The target was a thioredoxin-dependent peroxiredoxin from Alphaproteobacteria.

Target sequence: MLLQDELDALRDKCYENTPPRSRRVRQEAIDDLVSSGIAERAIHAGDYAPEFRLRDPDGKTISSYAVLNGGPVLIIFYRGGWCPYCKLDLHAIQAVARELRSSGASIIAVSQQSANESRSTERVNGLSFPSLVDCGGKVARAFGLRWKLSRQLRAAEIECGLDLAAVNGESSWTLTMPGRYVIGPEGIVEYADISADYTRRCDPTELFPVLSKIRARLAH

Starting minibinder sequence: MSREEIKEFQEILEEFRIELRSYFRSLKNKSEEQEDIYFELMAIYNELKQELIDMEEELDEEEEEEEE

Backbone model:
Amino acid sequence: MLLQDELDALRDKCYENTPPRSRRVRQEAIDDLVSSGIAERAIHAGDYAPEFRLRDPDGKTISSYAVLNGGPVLIIFYRGGWCPYCKLDLHAIQAVARELRSSGASIIAVSQQSANESRSTERVNGLSFPSLVDCGGKVARAFGLRWKLSRQLRAAEIECGLDLAAVNGESSWTLTMPGRYVIGPEGIVEYADISADYTRRCDPTELFPVLSKIRARLAH
Amino acid sequence: MSREEIKEFQEILEEFRIELRSYFRSLKNKSEEQEDIYFELMAIYNELKQELIDMEEELDEEEEEEEE
Repeated sequence: MLLQDELDALRDKCYENTPPRSRRVRQEAIDDLVSSGIAERAIHAGDYAPEFRLRDPDGKTISSYAVLNGGPVLIIFYRGGWCPYCKLDLHAIQAVARELRSSGASIIAVSQQSANESRSTERVNGLSFPSLVDCGGKVARAFGLRWKLSRQLRAAEIECGLDLAAVNGESSWTLTMPGRYVIGPEGIVEYADISADYTRRCDPTELFPVLSKIRARLAH
Repeated sequence: MSREEIKEFQEILEEFRIELRSYFRSLKNKSEEQEDIYFELMAIYNELKQELIDMEEELDEEEEEEEE
């Protein structure tokens, strides 16, 4: 079953379980984000990947430079472990993590969540890769993935039980668009899947041809 | 600021990134202090690059409003 089939089923279920006003405000926010052109202005294939250092949930420093010395890197930007669409995506990546590593890739996830929430996301979802702490979304902004929630959307999310400020440990009320990047050892983006509509993702099977091309290029 | 001035700052900023990265990669063994300085400078580069992009977007919006 494709990841998008699971995401579509989840969206239908959430529709039934979300108050009508909150559903409308969320859909309007998705529509506004899609039409704004923000995803088109984000970092894409062919671009230089922003360089950064972030900490994992245990405080260990992870640098993009050091990770790339080991080969290509898959970076998964996500909204948070509280987002059931992001959980499905993280599970789909975890299901093929061994194959991705055998293809030469290291894997890191990135969100604005606090260290405690990021650790919980790793544990609850059985992740074999770290979820790095991008406090305030500075790395997400460098990739062009960070956006600010409207007052109306903030209210709708609070009503649905999301205290984003508590989850992220700061009160900017910004959020990271889901994004999947494969960065080659030279620091150039080889693949980008950016989701202004957070209910949609490319299937993880798209990653294997990309990694195969990188391996072939490095072998000559 | 004009589009030409924004573009000039973008070019200067990109030259900075290229030179900084080239120097850092030339270091045989990188000390913790060298890594700290490098990533602090790259964080500043990332912020300024995005600020210049935001300025371009503001100009685009202003021009669209004037054409109305």

All structures and outcomes described here were computed rather than measured, and may not reflect real binding.

The first mutant carried Tyr23→His, Met42→Tyr and Asp54→Glu on the binder, and its predicted affinity rose above that of the start. In helix 2, Met42 had rested against target Glu51, and the broader tyrosine ring covered Pro50 as well. Glu54 kept the salt bridge to target Arg141, while position 23, in helix 1, made no lasting contact either way. Binder Arg25 also gained a salt bridge to target Glu51. The extra packing may have helped, though no mutation was tested alone. This became the working design.

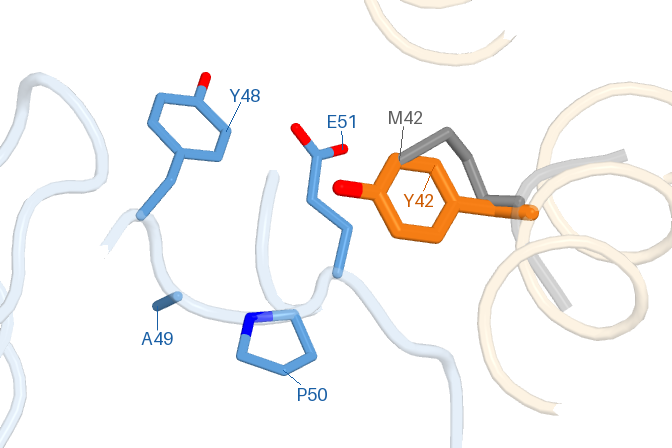
Met42→Tyr beside target Pro50 and Glu51, with the old side chain in gray, the new one in orange and target residues in blue. Dashes in these pictures mark polar contacts in a single prediction; the discussion ignores those that don't recur across predictions.

With Arg25→Asn, Tyr38→Leu and Lys49→Val, the modelled interface was far worse than that of the working design. Arg25 had paired with target Glu51 and leaned on Tyr65, Tyr38 had hydrogen-bonded to the same glutamate, and Lys49 had only grazed target Ile43. None of the replacements held a contact, and binder Tyr42 slipped off target Pro50. Taking two partners from the glutamate was the likeliest cost.

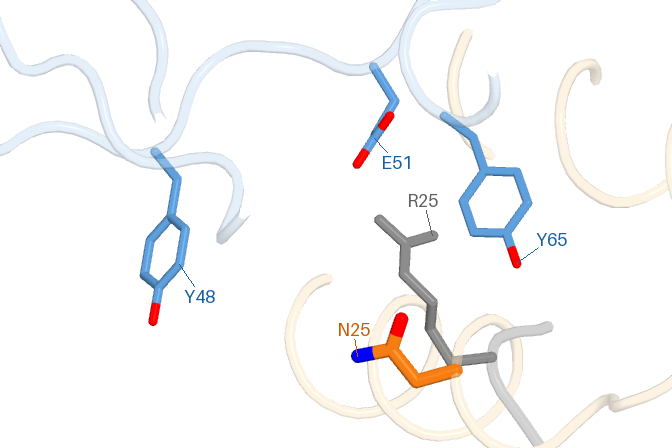
Arg25→Asn, with target Tyr48, Glu51 and Tyr65.

The combination of Glu35→Arg, Gln50→Glu and Glu51→Ala in binder helix 2 was flagged for a large predicted loss of affinity. The mutant could not be placed reliably, so there were no new contacts to read. Binder Gln50 and Glu51 had both engaged target Arg141, and Glu35 had lain near target Arg53, where an arginine might be repelled.

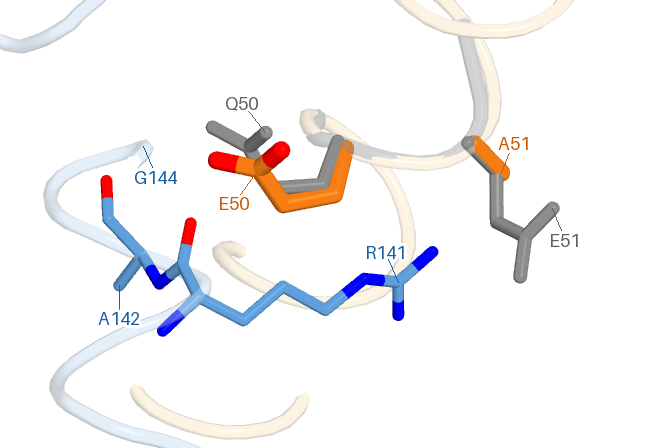
Binder Gln50→Glu and Glu51→Ala, laid onto the working design's pose, with target Arg141, Ala142 and Gly144.

Tyr38→Glu, on its own, was computed to be strongly unfavorable for binding. The tyrosine had packed against target Glu51 and hydrogen-bonded to it, whereas the glutamate turned to target Tyr65. Binder Phe39 and Tyr42 also picked up Tyr65, while Phe24 and Arg25 lost it, and Arg25 lost its salt bridge. A second carboxylate beside target Glu51 probably upset the whole cluster.

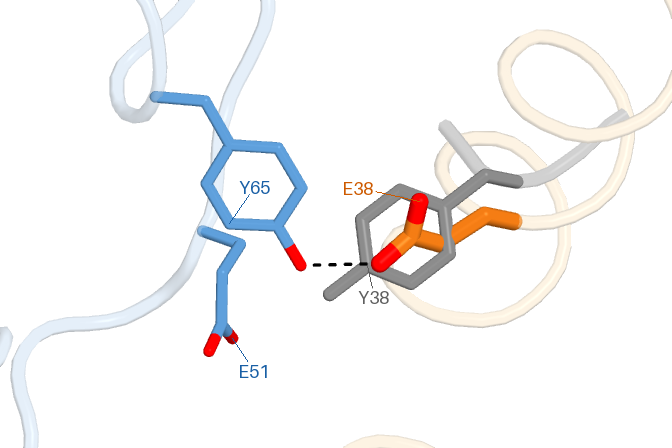
Tyr38→Glu, with target Glu51 and Tyr65.

The Glu57→Val mutant showed increased predicted affinity. Toward the end of helix 2, Glu57 had both packed and formed a salt bridge with target Arg41. Valine kept only the packing, and binder Phe39 added a contact with target Glu51. The ion pair was apparently dispensable, perhaps because a small nonpolar group suited the arginine's aliphatic stem. Val57 was carried forward.

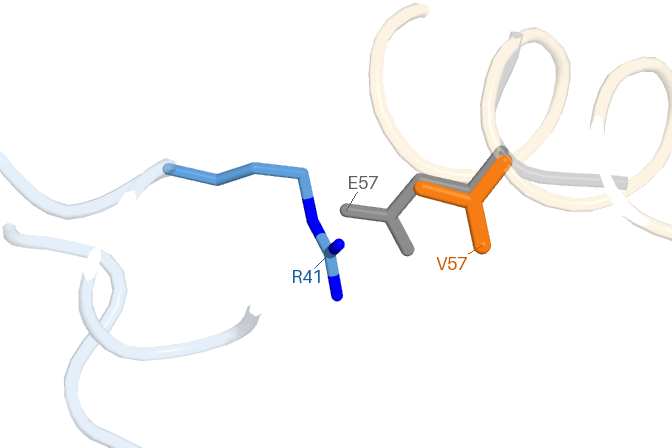
Glu57→Val, with target Arg41.

For Phe24→Tyr, Gln50→Arg and Glu54→Asp, the predicted interface was worse than the working design's, and the binder sat differently. Position 24 left target Tyr65 for Glu51, Phe52 and the backbone of Arg53. Position 50 traded target Arg141 and Ala142 for Arg41, Ala42 and a salt bridge with Asp47, while Asp54 found no steady partner. The new contacts seemingly did not repay those given up.

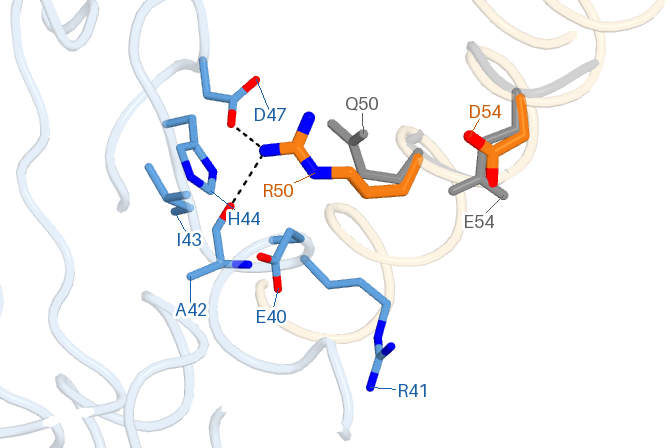
Gln50→Arg and Glu54→Asp, with the old binder laid onto the new pose near target Arg41, Ala42 and Asp47.

Lys30→Asp, Asn46→Trp and Glu47→Trp together pointed to a steep drop in expected affinity. Asn46 had hydrogen-bonded to the backbone of target Glu51; Trp46 still bonded to that residue and spread over target Ile43, Ala49, Pro50 and Ala142. Trp47 remained marginal. However, binder positions 25 and 30 let go of target Tyr65, Arg25 lost its salt bridge, and Phe39 lost target Ser63. Added bulk may have come at the expense of the surrounding fit.

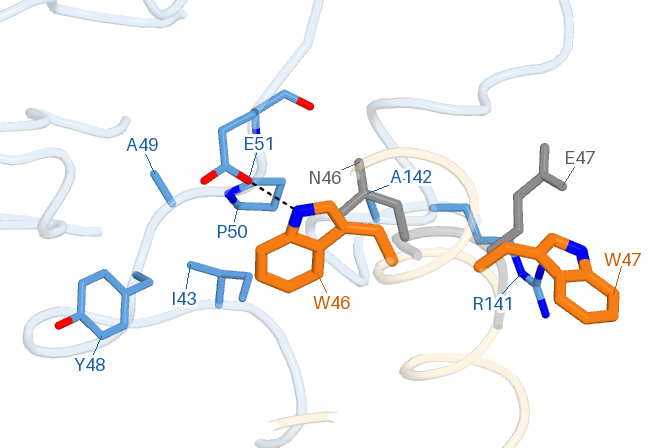
Asn46→Trp and Glu47→Trp, with target Ile43, Pro50, Glu51, Arg141 and Ala142.

Ser2→Asn was neutral for predicted binding. Neither side chain, in the loop at the binder's N-terminus, held on to the target, and the working design kept its serine.

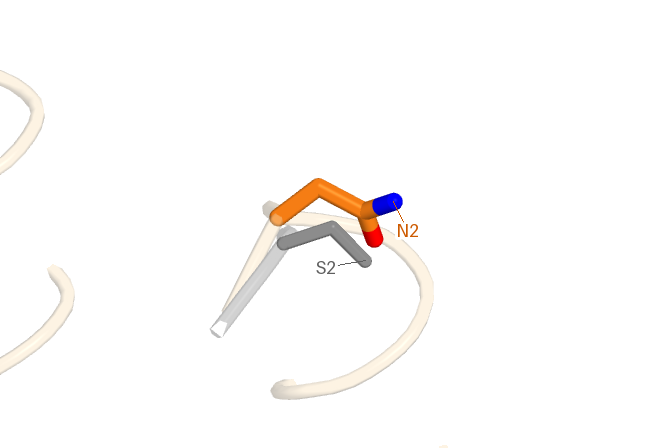
Ser2→Asn, with no target residue near enough to draw.

With Gln50→Arg alone, predicted affinity fell far below that of the working design. Glutamine had lain against target Arg141 and Ala142 and hydrogen-bonded to the Ala142 backbone. The binder now took another pose, in which arginine merely rested on target Arg41. In this background, a longer, positive side chain may have been hard to accommodate beside Arg141.

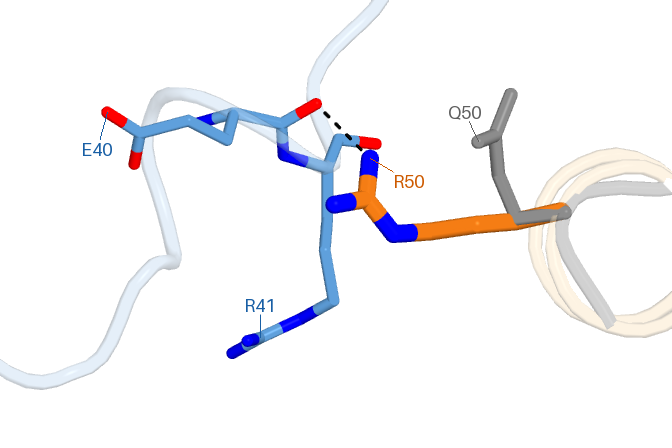
Gln50→Arg, with the old binder laid onto the new pose near target Glu40 and Arg41.

The interface computed for Phe39→Trp, Asn46→Arg and Lys49→His was much poorer, with no dependable placement of the binder. Phe39 had nestled among target Glu51, Phe52, Arg53 and Ser63, and Asn46 had reached the target backbone, whereas Lys49 was peripheral. Larger side chains at 39 and 46 might not have fitted, but their effects could not be separated.

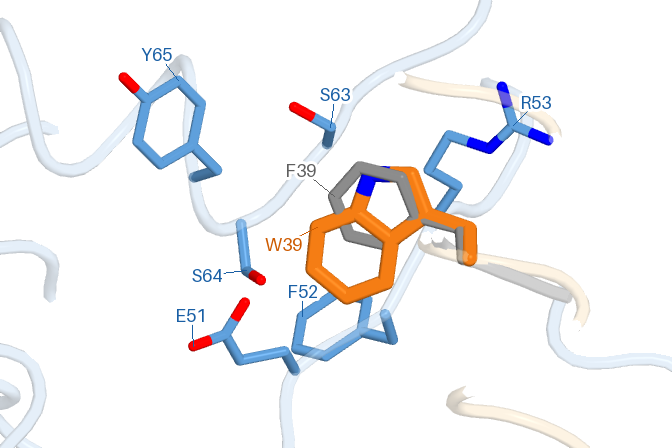
Phe39→Trp, laid onto the working design's pose, with target Glu51, Phe52, Arg53 and Ser63.

Gln50→Arg, Glu51→Asp and Glu54→Asp on the binder registered as a predicted affinity gain. This time Arg50 hydrogen-bonded to the backbones of target Arg41, Arg141 and Ala142, and its packing extended to Gly144. Both aspartates kept their salt bridges to target Arg141, and binder Glu47 added a backbone hydrogen bond to it. Since Arg50 alone had fared badly, the shorter acids plausibly gave it room to settle. All three mutations entered the working design.

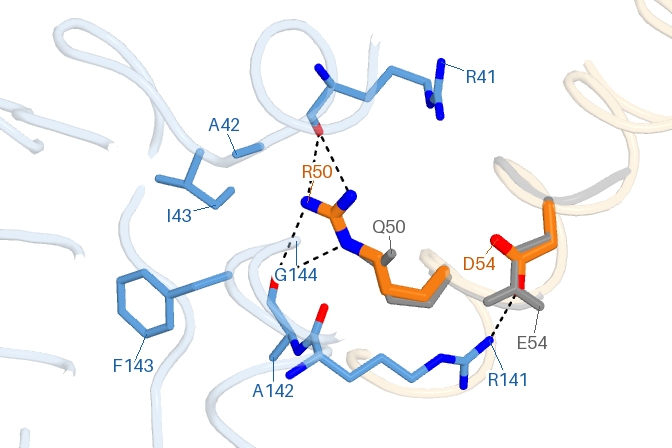
Gln50→Arg and Glu54→Asp, with target Arg41, Arg141, Ala142 and Gly144.

The modelled effect of Glu47→Lys was highly unfavorable for binding. Glu47 had held target Arg141 through a salt bridge and a backbone hydrogen bond; Lys47 instead made a backbone hydrogen bond to target Arg41. As the pose shifted, binder Arg21 lost its polar contacts and Lys30 its hydrogen bond to target Tyr65. Reversing a charge next to Arg141 most likely pushed the helix out of position.

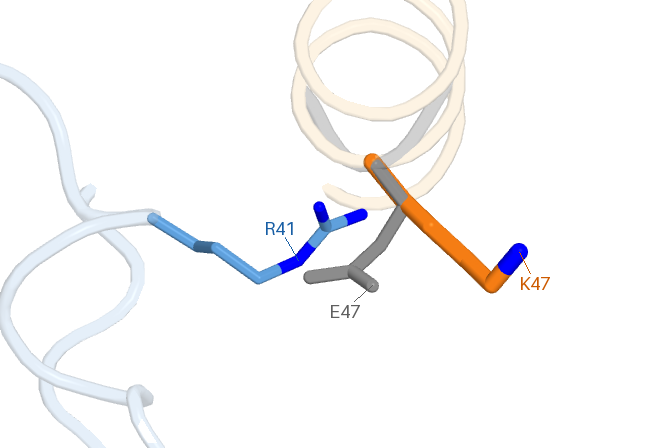
Glu47→Lys, with the old binder laid onto the new pose near target Arg41.

The mutant bearing Arg17→Gln, Asp36→Glu and Asp54→Glu had sharply decreased predicted affinity. Gln17 still lay on target Tyr48, but the binder slid: position 36 gave up its salt bridge with target Arg53 to touch Lys138, and position 54 switched from target Arg141 to Arg41. Hydrogen bonds to target Glu186 and Tyr65 also went. Glu54 had been tolerated earlier, so any penalty from its length would have depended on its neighbors.

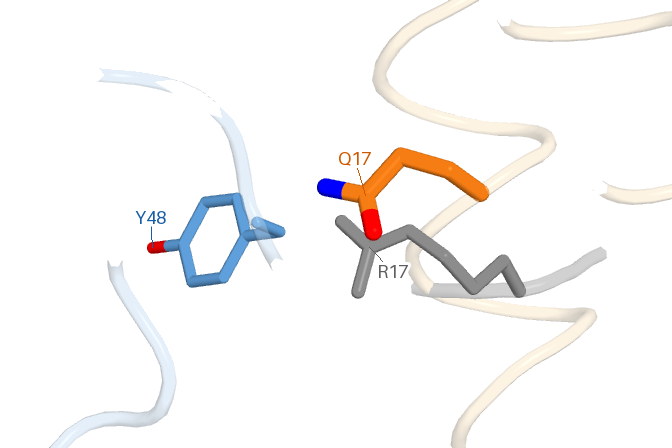
Arg17→Gln, with target Tyr48.

Phe39→Arg, Glu47→Lys and Arg50→Lys gave a far worse predicted interface, and no trustworthy pose emerged. The charge reversal at 47 had already been damaging alone. Putting a cation in place of the ring beside target Arg53, and removing the guanidinium that reached the target backbone, could have compounded it.

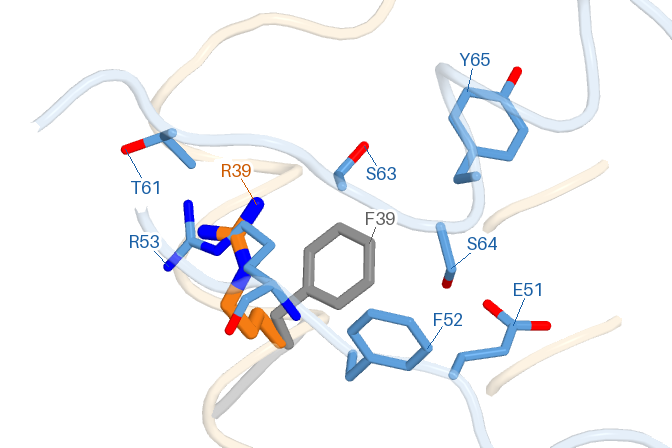
Phe39→Arg, laid onto the working design's pose, with target Phe52, Arg53, Ser63 and Tyr65.

For Arg25→Phe, Phe39→Tyr and Arg50→Lys, the prediction signalled a loss of affinity. Phe25 touched target Glu51 and Tyr65 but could not form a salt bridge. In a shifted pose, Tyr39 kept target Phe52, bonded to the Arg53 backbone and reached Lys138, Val139 and Ala142. Lys50 left the target's Arg141 patch for Arg41, Ala42 and Asp47. Even the two conservative mutations thus ended up with different partners.

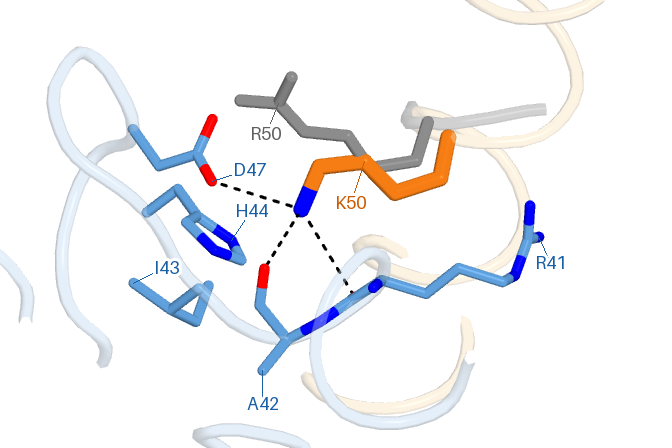
Arg50→Lys, with the old binder laid onto the new pose near target Arg41, Ala42 and Asp47.

Glu14→Thr, Arg21→Lys and Glu47→Ile were jointly unfavorable for predicted binding. Position 14 had no steady contact before or after. Lys21 preserved the salt bridge to target Glu51 but not the hydrogen bond to the Glu186 backbone, and Ile47 only brushed target Arg141. Losing the acid at 47 was a plausible cause, although it was not isolated here.

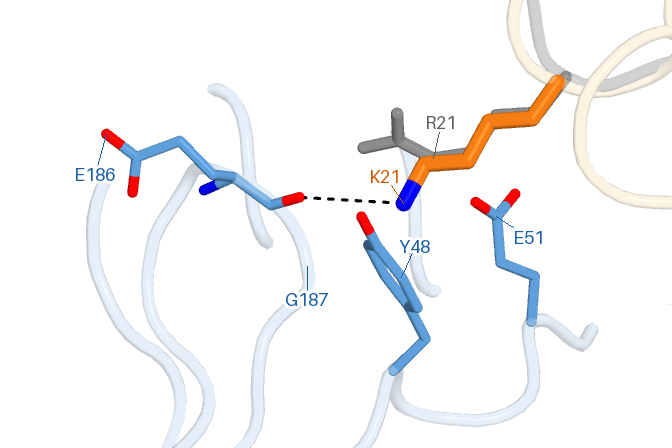
Arg21→Lys, with target Tyr48, Glu51, Glu186 and Gly187.

The Lys30→Pro mutant roughly matched the working design in predicted affinity. From the loop between the helices, lysine had packed against target Tyr65 and hydrogen-bonded to it. Proline did neither, suggesting that those contacts contributed little. The mutation was not kept.

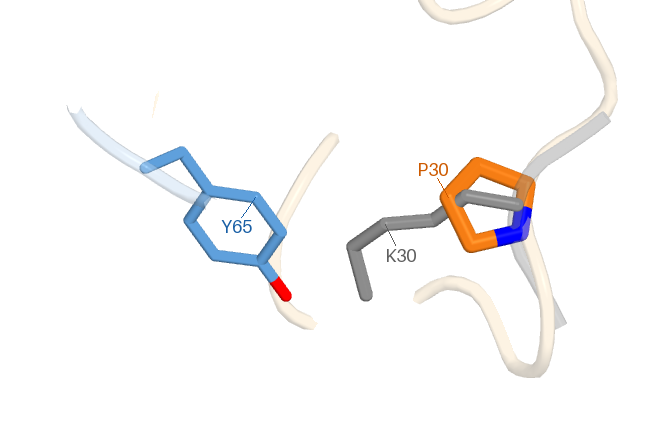
Lys30→Pro, with target Tyr65.

With Arg21→Ala, the modelled interface was about equal to the working design's. Alanine gave up both the salt bridge to target Glu51 and the hydrogen bond to the Glu186 backbone, so the contacts did not explain the result. Binder Arg25 and Tyr38 may have been partners enough for that glutamate. Arg21 stayed.

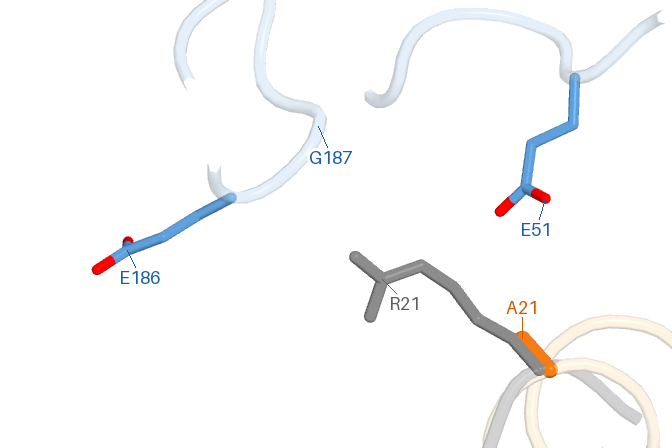
Arg21→Ala, with target Glu51, Glu186 and Gly187.

The best design overall was the one completed by Gln50→Arg, Glu51→Asp and Glu54→Asp. It differed from the start by Tyr23→His, Met42→Tyr, Gln50→Arg, Glu51→Asp and Glu57→Val, position 54 having returned to aspartate. It was predicted to bind far better than the start, through a confidently modelled interface.

Final sequence: MSREEIKEFQEILEEFRIELRSHFRSLKNKSEEQEDIYFELYAIYNELKRDLIDMEVELDEEEEEEEE

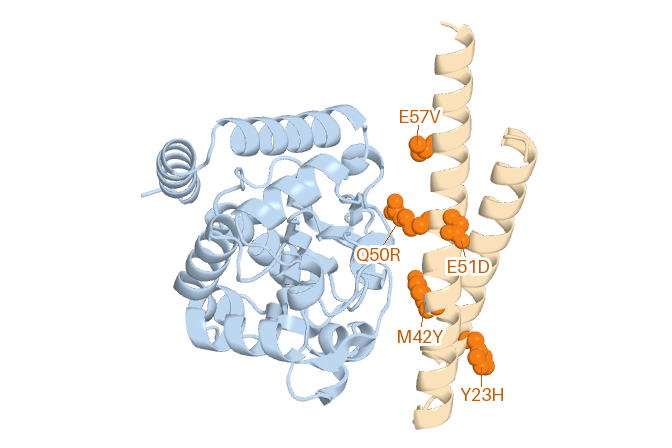
The final complex, with the target in pale blue, the binder in pale orange and side chains that differ from the start as orange spheres.

Taken together, the predictions favored a binder that held two patches at once. Around target Pro50, Glu51, Arg53 and Tyr65, they preferred aromatic rings and hydrogen-bond donors: binder Tyr38 and Arg25 to meet the glutamate, Tyr42 to cover the proline, and Phe39 to lie against target Phe52 and Arg53. Binder Phe24, Asp36 and Asn46 completed this surface. Of these, only Tyr38 was mutated alone, so the case for the others was less direct.

At target Arg141, the predictions favored acids at binder positions 47, 51 and 54. Binder Arg50 bonded to the neighboring target backbone, but was part of a gain only when it arrived with aspartates at both 51 and 54. Valine at 57 was preferred to glutamate against target Arg41, while binder Arg21 and Lys30 could each be replaced at little predicted cost. The changes to avoid were an acid at 38, a positive charge at 47, Arg50 without its accompanying mutations and, more tentatively, larger side chains at 39 and 46.